Client: The target is a DUF736 family protein: MATIGTFTSTESGFTGSIRTLALNVKARIVRVETPSDKGPHFRIYAGSVELGAAWQKRSSESDRDYLSVKLDDPSFPAPIYATLAEVDGEEGLQLIWSRPNRD

The starting binder is this nanobody: QVQLQESGGGLVQAGGSLRLSCAASGSISGFLTLTWYRQAPGKQREWVATMFSGGSTNYASSVEGRFTLSRDNAKNTVYLQMNSLKPEDTAVYYCNLLRGGINYWGQGTQVTVSS

The two are predicted to dock like this:
């Protein structure tokens, strides 16, 4: 697991940064005012570039809400999936990535 | 299915205090955020303060040190204590809750700070 970003509230959703060896961007997570049933609840931007989307979910294990985040760009070899959630002892929301296990 | 009701607004002189309440009609446990916004006439809505479910808080720089969030879980209510109020704090204050995959808004409460 790695924290690859930190986010706090803004007028339209959240703002923060995403930092990996390949990414170092300021990002905005912007609320979709009227989401479709299966569409994203938020869209994610770096400047004018749409970097990804997020869906608000609730963990049955912790009984807490989080955002399920997908980052995707033609320059990525594969989409990046992460969780934006509150972490005890940390301020704001943390963007958490983990390497998937492959069988 | 959750309804939010703000209260505690009113008219106050500069330097005074008000406590706003955001009362939910049901459980707010495990929410992603509970946020206060404000909007003055002719201006864009401004973020004021956010509480995360674990109790951590963030404040806009314009209010930090003067405003304090707190909560009463038994009443499903979050409070915004506003001290050292200034005329520039005059606005309609809205509470917003992200919980259960849903984005809830209250109707707003007016705060007017006279000089």
């Amino acid at each position: 697991m790695a924290t690859i970003g930190t986010f706090t509230s803004t007028e339209s959703g959240f703002t923060g940064s995403i930092r990996t060896l390949a990414l170092n961007v300021k990002a905005r997570i912007v609320r979709v005012e009227t989401p479709s049933d299966k569409g994203p609840h938020f869209r994610i931007y770096a400047g004018s570039v749409e970097l990804g989307a997020a869906w608000q979910k609730r963990s049955s294990e912790s009984d807490r809400d989080y955002l399920s985040v997908k980052l995707d760009d033609p320059s990525f070899p594969a989409p990046i999936y992460a969780t934006l959630a509150e972490v005890d002892g940390e301020e704001g929301l943390q963007l958490i990535w983990s390497r998937p296990n492959r069988d | 299915q959750v309804q939010l009701q703000e209260s505690g607004g009113g008219l106050v002189q500069a330097g005074g205090s008000l406590r706003l309440s955001c009362a939910a009609s049901g459980s707010i446990s495990g929410f992603l955020t509970l946020t206060w916004y404000r909007q003055a006439p002719g201006k864009q809505r401004e973020w004021v303060a956010t509480m995360f479910s674990g109790g951590s808080t963030n404040y806009a720089s314009s209010v930090e040190g003067r405003f304090t969030l707190s909560r009463d879980n038994a009443k499903n209510t979050v409070y915004l204590q506003m001290n050292s109020l200034k005329p520039e704090d005059t606005a309609v204050y809205y509470c917003n809750l992200l919980r259960g995959g849903i984005n809830y808004w209250g109707q707003g409460t007016q705060v007017t700070v006279s000089s």

Where do they meet?

Consultant: Numbering each chain sequentially, the binder's CDR1 loop lies against target Phe14, Arg58, Asp65, Leu67 and Leu93. CDR2 reaches target Ser9, Glu86, Gly92 and Leu93, CDR3 meets Asp65, and framework Trp47 covers target Ser9 to Glu11. None of these binders has been made or tested; structures and outcomes alike are predictions. Each step mutates the reference, meaning the best design so far.

Client: Binder Ser56 grazes target Glu86 and Glu90 to Gly92, Asn96 has no lasting contact, and Gly101's backbone hydrogen-bonds to target Asp65. Do Ser56→Arg, Asn96→Tyr and Gly101→Glu weaken the interaction?

Consultant: Yes, the predicted interaction is far weaker, with no reliable pose. Glutamate may be repelled by target Asp65, but the three effects can't be separated.

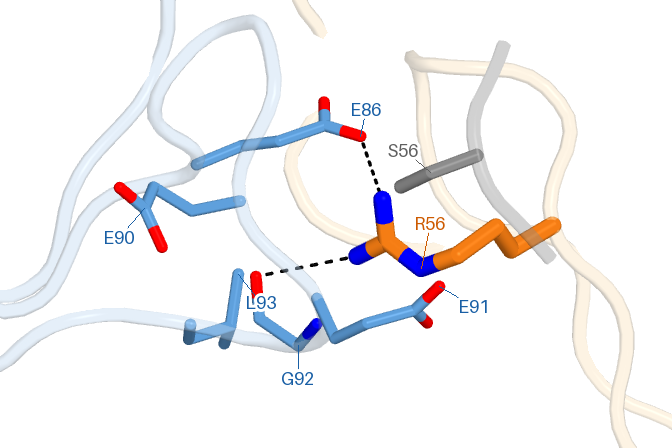
Ser56→Arg near target Glu86, Glu90 and Glu91, with the old side chain gray, the new one orange and target residues blue. Dashes in these pictures mark polar contacts in a single prediction; the discussion ignores those that don't recur across predictions.

Client: Binder Gly54's backbone hydrogen-bonds to target Glu86. Does the Gly54→Lys variant bind less well than the reference?

Consultant: No, it is predicted to bind about as well, so the reference stays. Lysine keeps that bond and forms a salt bridge with target Asp88, but the positive charge of nearby target Arg64 may cancel the benefit.

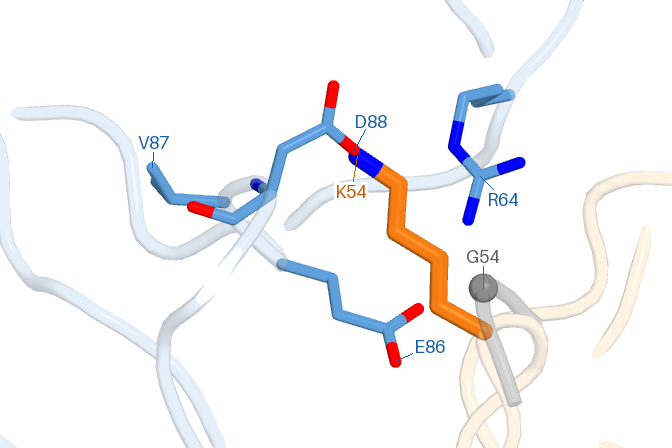
Gly54→Lys beside target Arg64, Glu86 and Asp88.

Client: Binder Thr50 hydrogen-bonds to target Ser9, and Phe52 rests against target Glu86, Gly92 and Leu93. Is Thr50→Val with Phe52→Asp and Ser56→Gln an improvement?

Consultant: No, it's a large predicted step backward, and the binder's placement is uncertain. Valine lacks threonine's hydroxyl, and aspartate replaces a ring with negative charge near target Glu86; either could hurt.

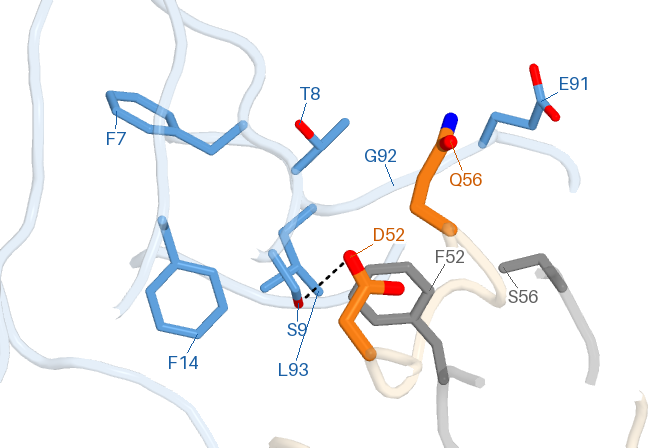
Phe52→Asp and Ser56→Gln with target Ser9, Glu91, Gly92 and Leu93.

Client: Binder Leu32 nestles against target Asp65, Leu67 and Leu93, while Gly55 skims target Glu86. Do Leu32→Asn and Gly55→Ala weaken the interaction?

Consultant: Yes, severely in the prediction, and no dependable pose emerges. Polar asparagine probably suits the two target leucines poorly, though the alanine may contribute.

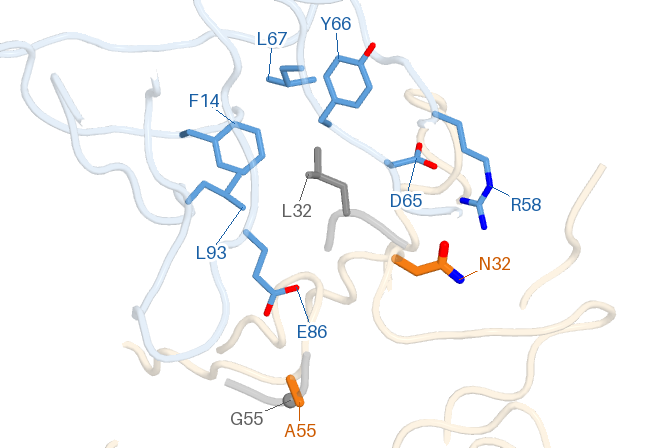
Leu32→Asn and Gly55→Ala laid onto the reference pose, with target Asp65, Leu67, Glu86 and Leu93.

Client: Binder Gly100's backbone bonds to target Asp65, and Asn103 just reaches target Arg31. Does a variant with Leu32→Met, Gly100→Ser and Asn103→Asp bind less well?

Consultant: Yes, it is expected to bind far less well. With no trustworthy pose, contacts can't say which mutation is responsible.

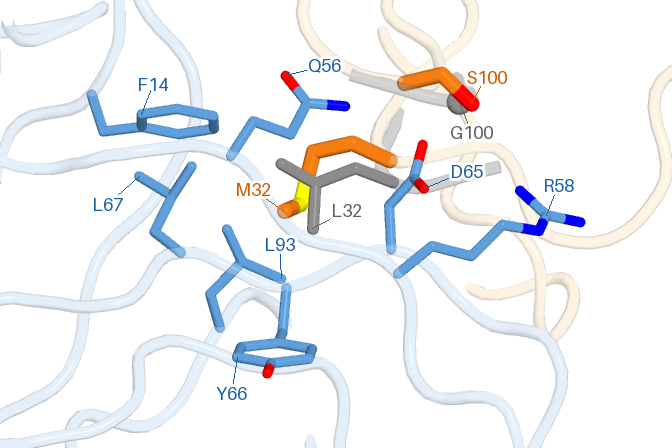
Leu32→Met and Gly100→Ser near target Asp65, Leu67 and Leu93.

Client: Is Phe52→Val alone, replacing the ring against target Glu86, Gly92 and Leu93, an improvement?

Consultant: No, it's a predicted step backward, with an unsettled pose. Valine is probably too short to cover the surface that the ring does.

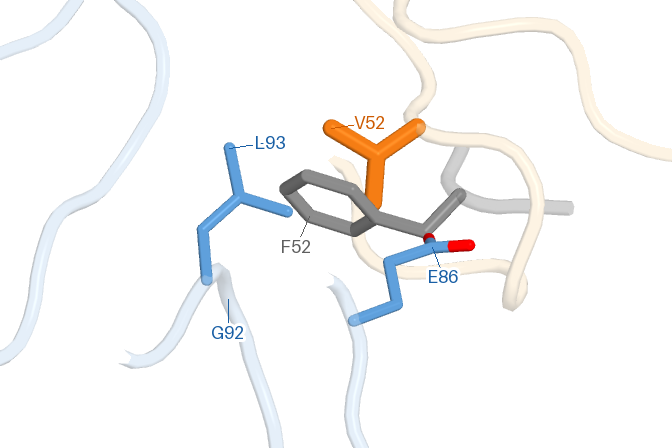
Phe52→Val with target Glu86, Gly92 and Leu93.

Client: Binder Ser29's backbone hydrogen-bonds to target Arg58. Does Ser29→Ala, together with Phe52→Trp, weaken the interaction?

Consultant: Yes, computed binding falls sharply, without a convincing pose. Alanine can still offer the same backbone bond, so I suspect tryptophan's bulk, though it isn't tried alone.

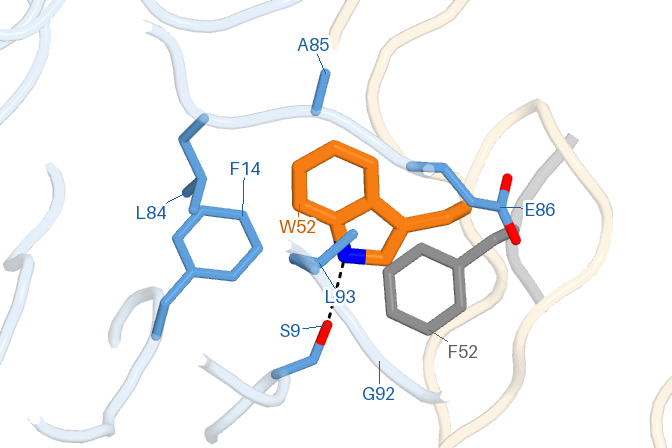
Phe52→Trp among target Phe14, Leu84, Glu86 and Leu93.

Client: Binder Gly30 makes backbone hydrogen bonds with target Arg58 and Asp65, and Gly101 with that same aspartate. Does the variant with Gly30→Asp and Gly101→Arg bind less well?

Consultant: Yes, far less well by prediction, and its placement is unreliable. Where the backbone approaches the target so closely, side chains may not fit.

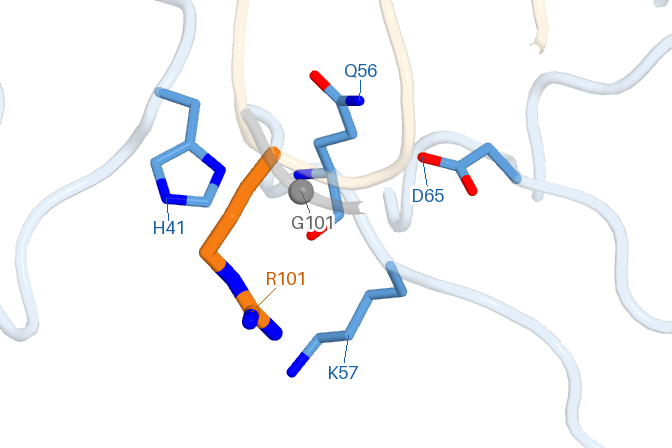
Gly101→Arg laid onto the reference pose, near target His41, Gln56 and Asp65.

Client: Binder Ile102 brushes target Gln56, and Gly54 has its backbone bond to target Glu86. Is Gly54→Arg with Ile102→Thr an improvement?

Consultant: Yes, a predicted improvement, and it becomes the reference. Arg54 keeps the backbone bond and pairs with target Asp88, Thr102's backbone hydrogen-bonds to target Gln56, and binder Ser53 bonds to target Arg64. Lysine at 54 gives the same CDR2 contacts without a gain, so threonine may be what helps, but neither mutation is isolated.

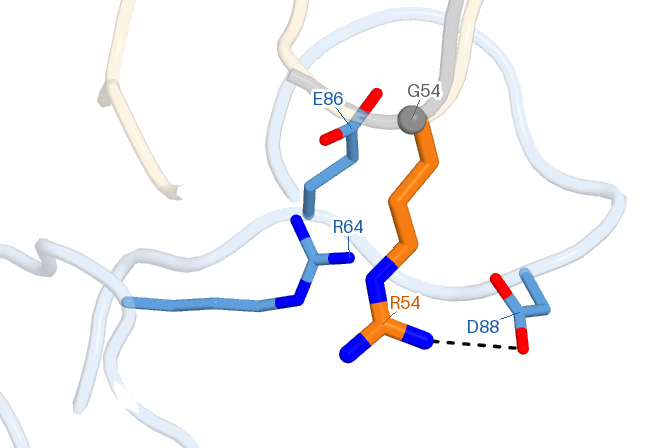
Gly54→Arg beside target Arg64, Glu86 and Asp88.

Client: Binder Phe31 has only glancing contact with target Asp65, the partner of Gly101's backbone. Do Phe31→Lys and Gly101→Trp weaken the interaction?

Consultant: Yes, the modelled interaction is much weaker, with no clear pose. Glutamate, arginine and tryptophan at 101 all accompany large losses, suggesting little room there, although each comes with other mutations.

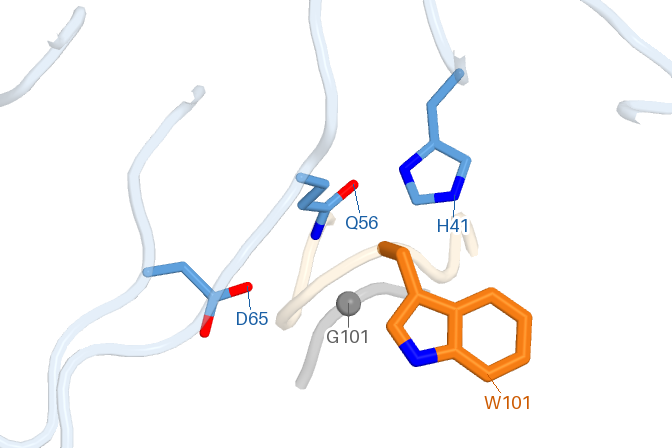
Gly101→Trp laid onto the reference pose, near target His41, Gln56 and Asp65.

Client: Binder Gly30 holds target Arg58 and Asp65, and Leu32 lies against target Leu67 and Leu93. Does the variant with Gly30→Lys and Leu32→Lys bind less well?

Consultant: Yes, predicted binding is far poorer, and the pose is in doubt. One lysine would approach positive target Arg58 and the other a hydrophobic patch, both plausibly costly.

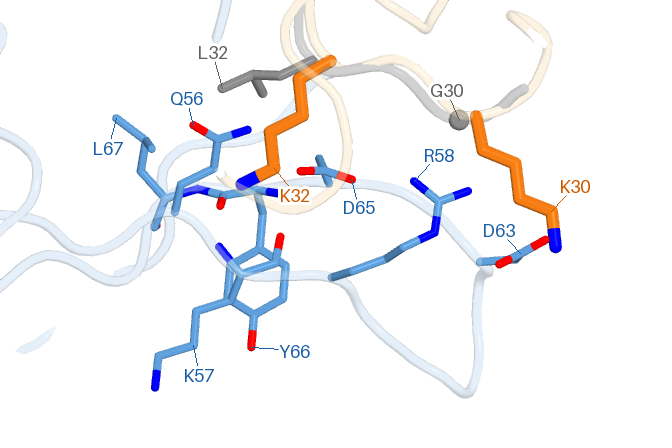
Gly30→Lys and Leu32→Lys laid onto the reference pose, with target Arg58, Asp65 and Leu67.

Client: Binder Leu98 leans on target Gln56. Is Leu98→Asn with Gly30→Leu an improvement?

Consultant: No, it's a large computed setback. The binder shifts: Leu30 meets target Asp63 but loses the glycine's backbone bonds, Ser29 releases target Arg58, and Asn98 makes only faint contacts. A side chain at 30 may push CDR1 out of position.

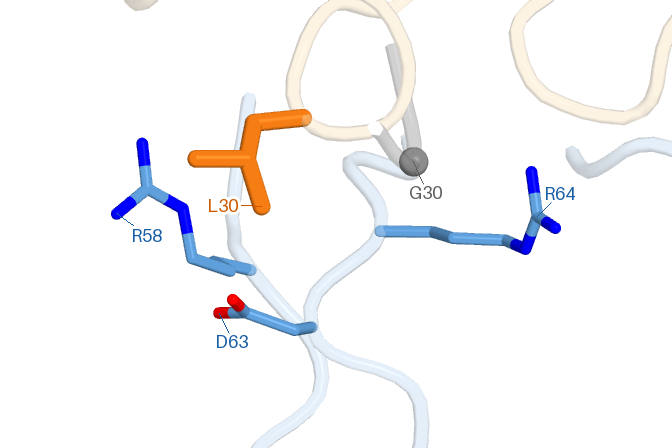
Gly30→Leu near target Arg58, Asp63 and Arg64.

Client: Binder Phe52 covers target Glu86, Gly92 and Leu93, Arg54 pairs with target Asp88, and Ser56 hardly reaches target Glu90 and Glu91. Do Phe52→Tyr, Arg54→Lys and Ser56→Arg weaken the interaction?

Consultant: No, the predicted interaction tightens, and all three enter the reference. Tyr52 and Lys54 preserve their predecessors' contacts, Arg56 lies along target Glu90 and forms a salt bridge with Glu91, and binder Leu32 gains contact with target Tyr66. Positive charge facing this acidic loop is a likely reason, though unproven. The earlier loss involving Ser56→Arg therefore probably reflects its companion mutations.

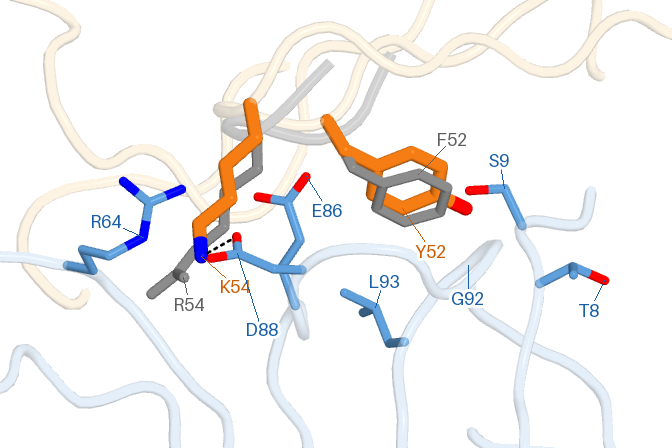
Phe52→Tyr and Arg54→Lys with target Arg64, Glu86, Asp88 and Leu93.

Client: Binder Gly30 still bonds to target Arg58 and Asp65. Does the Gly30→Trp variant bind less well?

Consultant: Yes, it is predicted to bind far less well, with no credible pose. Here position 30 alone is responsible. Along with the losses involving aspartate, lysine and leucine, this suggests the site needs glycine's small size or backbone flexibility.

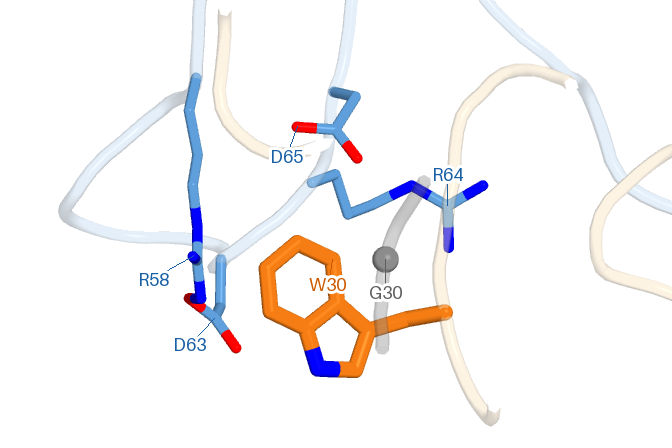
Gly30→Trp near target Arg58, Asp63 and Asp65.

Client: Binder Asn58 lightly touches target Thr8, Glu91 and Gly92. Ser29 bonds to target Arg58, and Tyr52 covers target Glu86, Gly92 and Leu93. Is Ser29→Asp with Tyr52→Gly and Asn58→Asp an improvement?

Consultant: No, it's a big step backward in predicted binding. Asp29 keeps the backbone bond and Asp58 hydrogen-bonds to target Ser9, but binder Thr50 loses its bond to that serine, and Gly52 retains almost no contact. Losing the ring probably outweighs any gain.

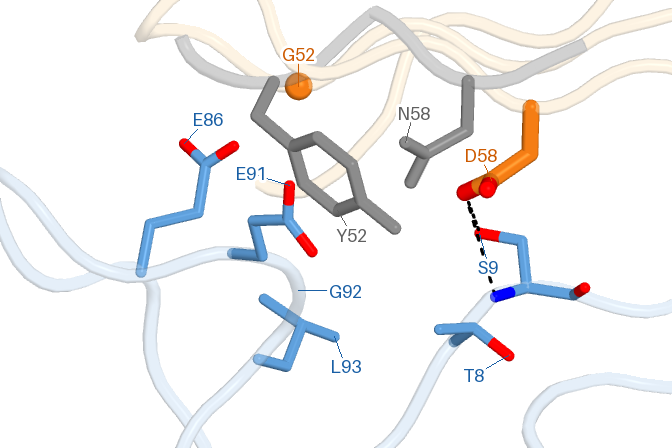
Tyr52→Gly and Asn58→Asp with target Thr8, Ser9, Glu86 and Leu93.

Client: Does Asn58→Glu alone, at that loose contact with target Thr8, Glu91 and Gly92, weaken the interaction?

Consultant: No, the computed interaction tightens, making this the reference. Glu58 settles against target Thr8 and hydrogen-bonds to the backbone of Ser9, while binder Tyr52 also gains a bond to that serine. Glutamate's length probably lets it pack and accept a backbone hydrogen bond at once.

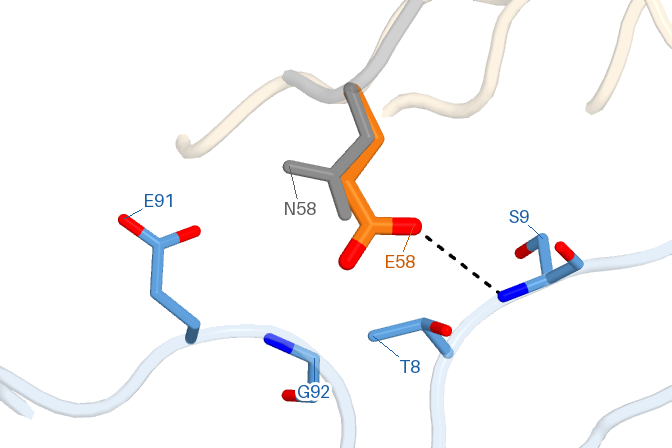
Asn58→Glu near target Thr8, Ser9, Glu91 and Gly92.

Client: Binder Tyr52 now bonds to target Ser9 besides covering Glu86, Gly92 and Leu93, and Leu98 rests on target Gln56. Does the variant with Tyr52→Asp and Leu98→Pro bind less well?

Consultant: Yes, much less well in the prediction. The pose moves and both new residues make scant contact. Despite some new contacts elsewhere, binder Gly30 loses its bond to target Arg58, and binder Tyr37 loses its packing with target Glu11 and its bond to Arg31. The missing ring and proline's constraint on CDR3 could both contribute.

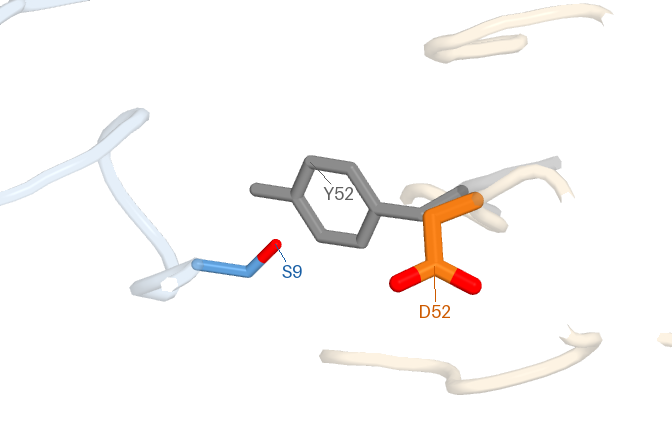
Tyr52→Asp near target Ser9, with the old binder laid onto the new pose.

Client: Which design is best overall?

Consultant: The one carrying Phe52→Tyr, Gly54→Lys, Ser56→Arg, Asn58→Glu and Ile102→Thr. Its interface is confidently modelled, and it is predicted to bind far better than the start.

Its sequence is: QVQLQESGGGLVQAGGSLRLSCAASGSISGFLTLTWYRQAPGKQREWVATMYSKGRTEYASSVEGRFTLSRDNAKNTVYLQMNSLKPEDTAVYYCNLLRGGTNYWGQGTQVTVSS

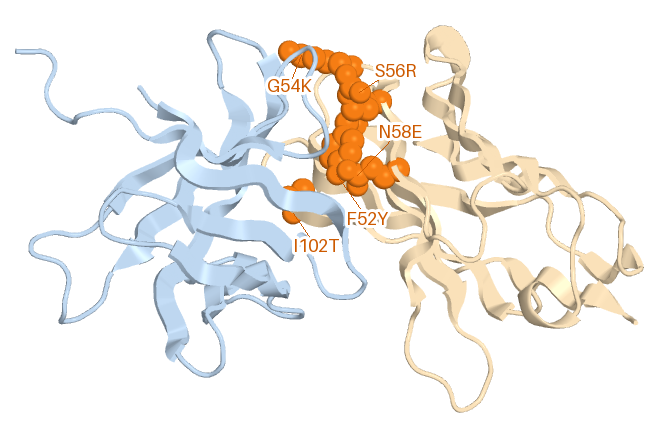
The final complex, with the target pale blue, the binder pale orange and side chains that differ from the start as orange spheres.

Client: What does this target want from a binder?

Consultant: The predictions favor close backbone contact around target Arg58 and Asp65, using glycine at binder position 30 and, less certainly, at 100 and 101. They favor Leu32 against target Leu67 and Leu93, and phenylalanine or tyrosine at 52 over target Glu86, Gly92 and Leu93. Binder Trp47, Thr50 and Glu58 hold the strand around target Ser9, with glutamate the only gain traced to a single mutation.

Binder Lys54 and Arg56 complement the target's acidic loop, though charge at 54 alone brings no clear benefit, while Leu98 and Thr102 meet target Gln56. The predictions argue against side chains at 30 and small residues at 52. On evidence from combined mutations only, they also discourage large residues at 101, polar residues at 32, tryptophan at 52 and replacing Leu98.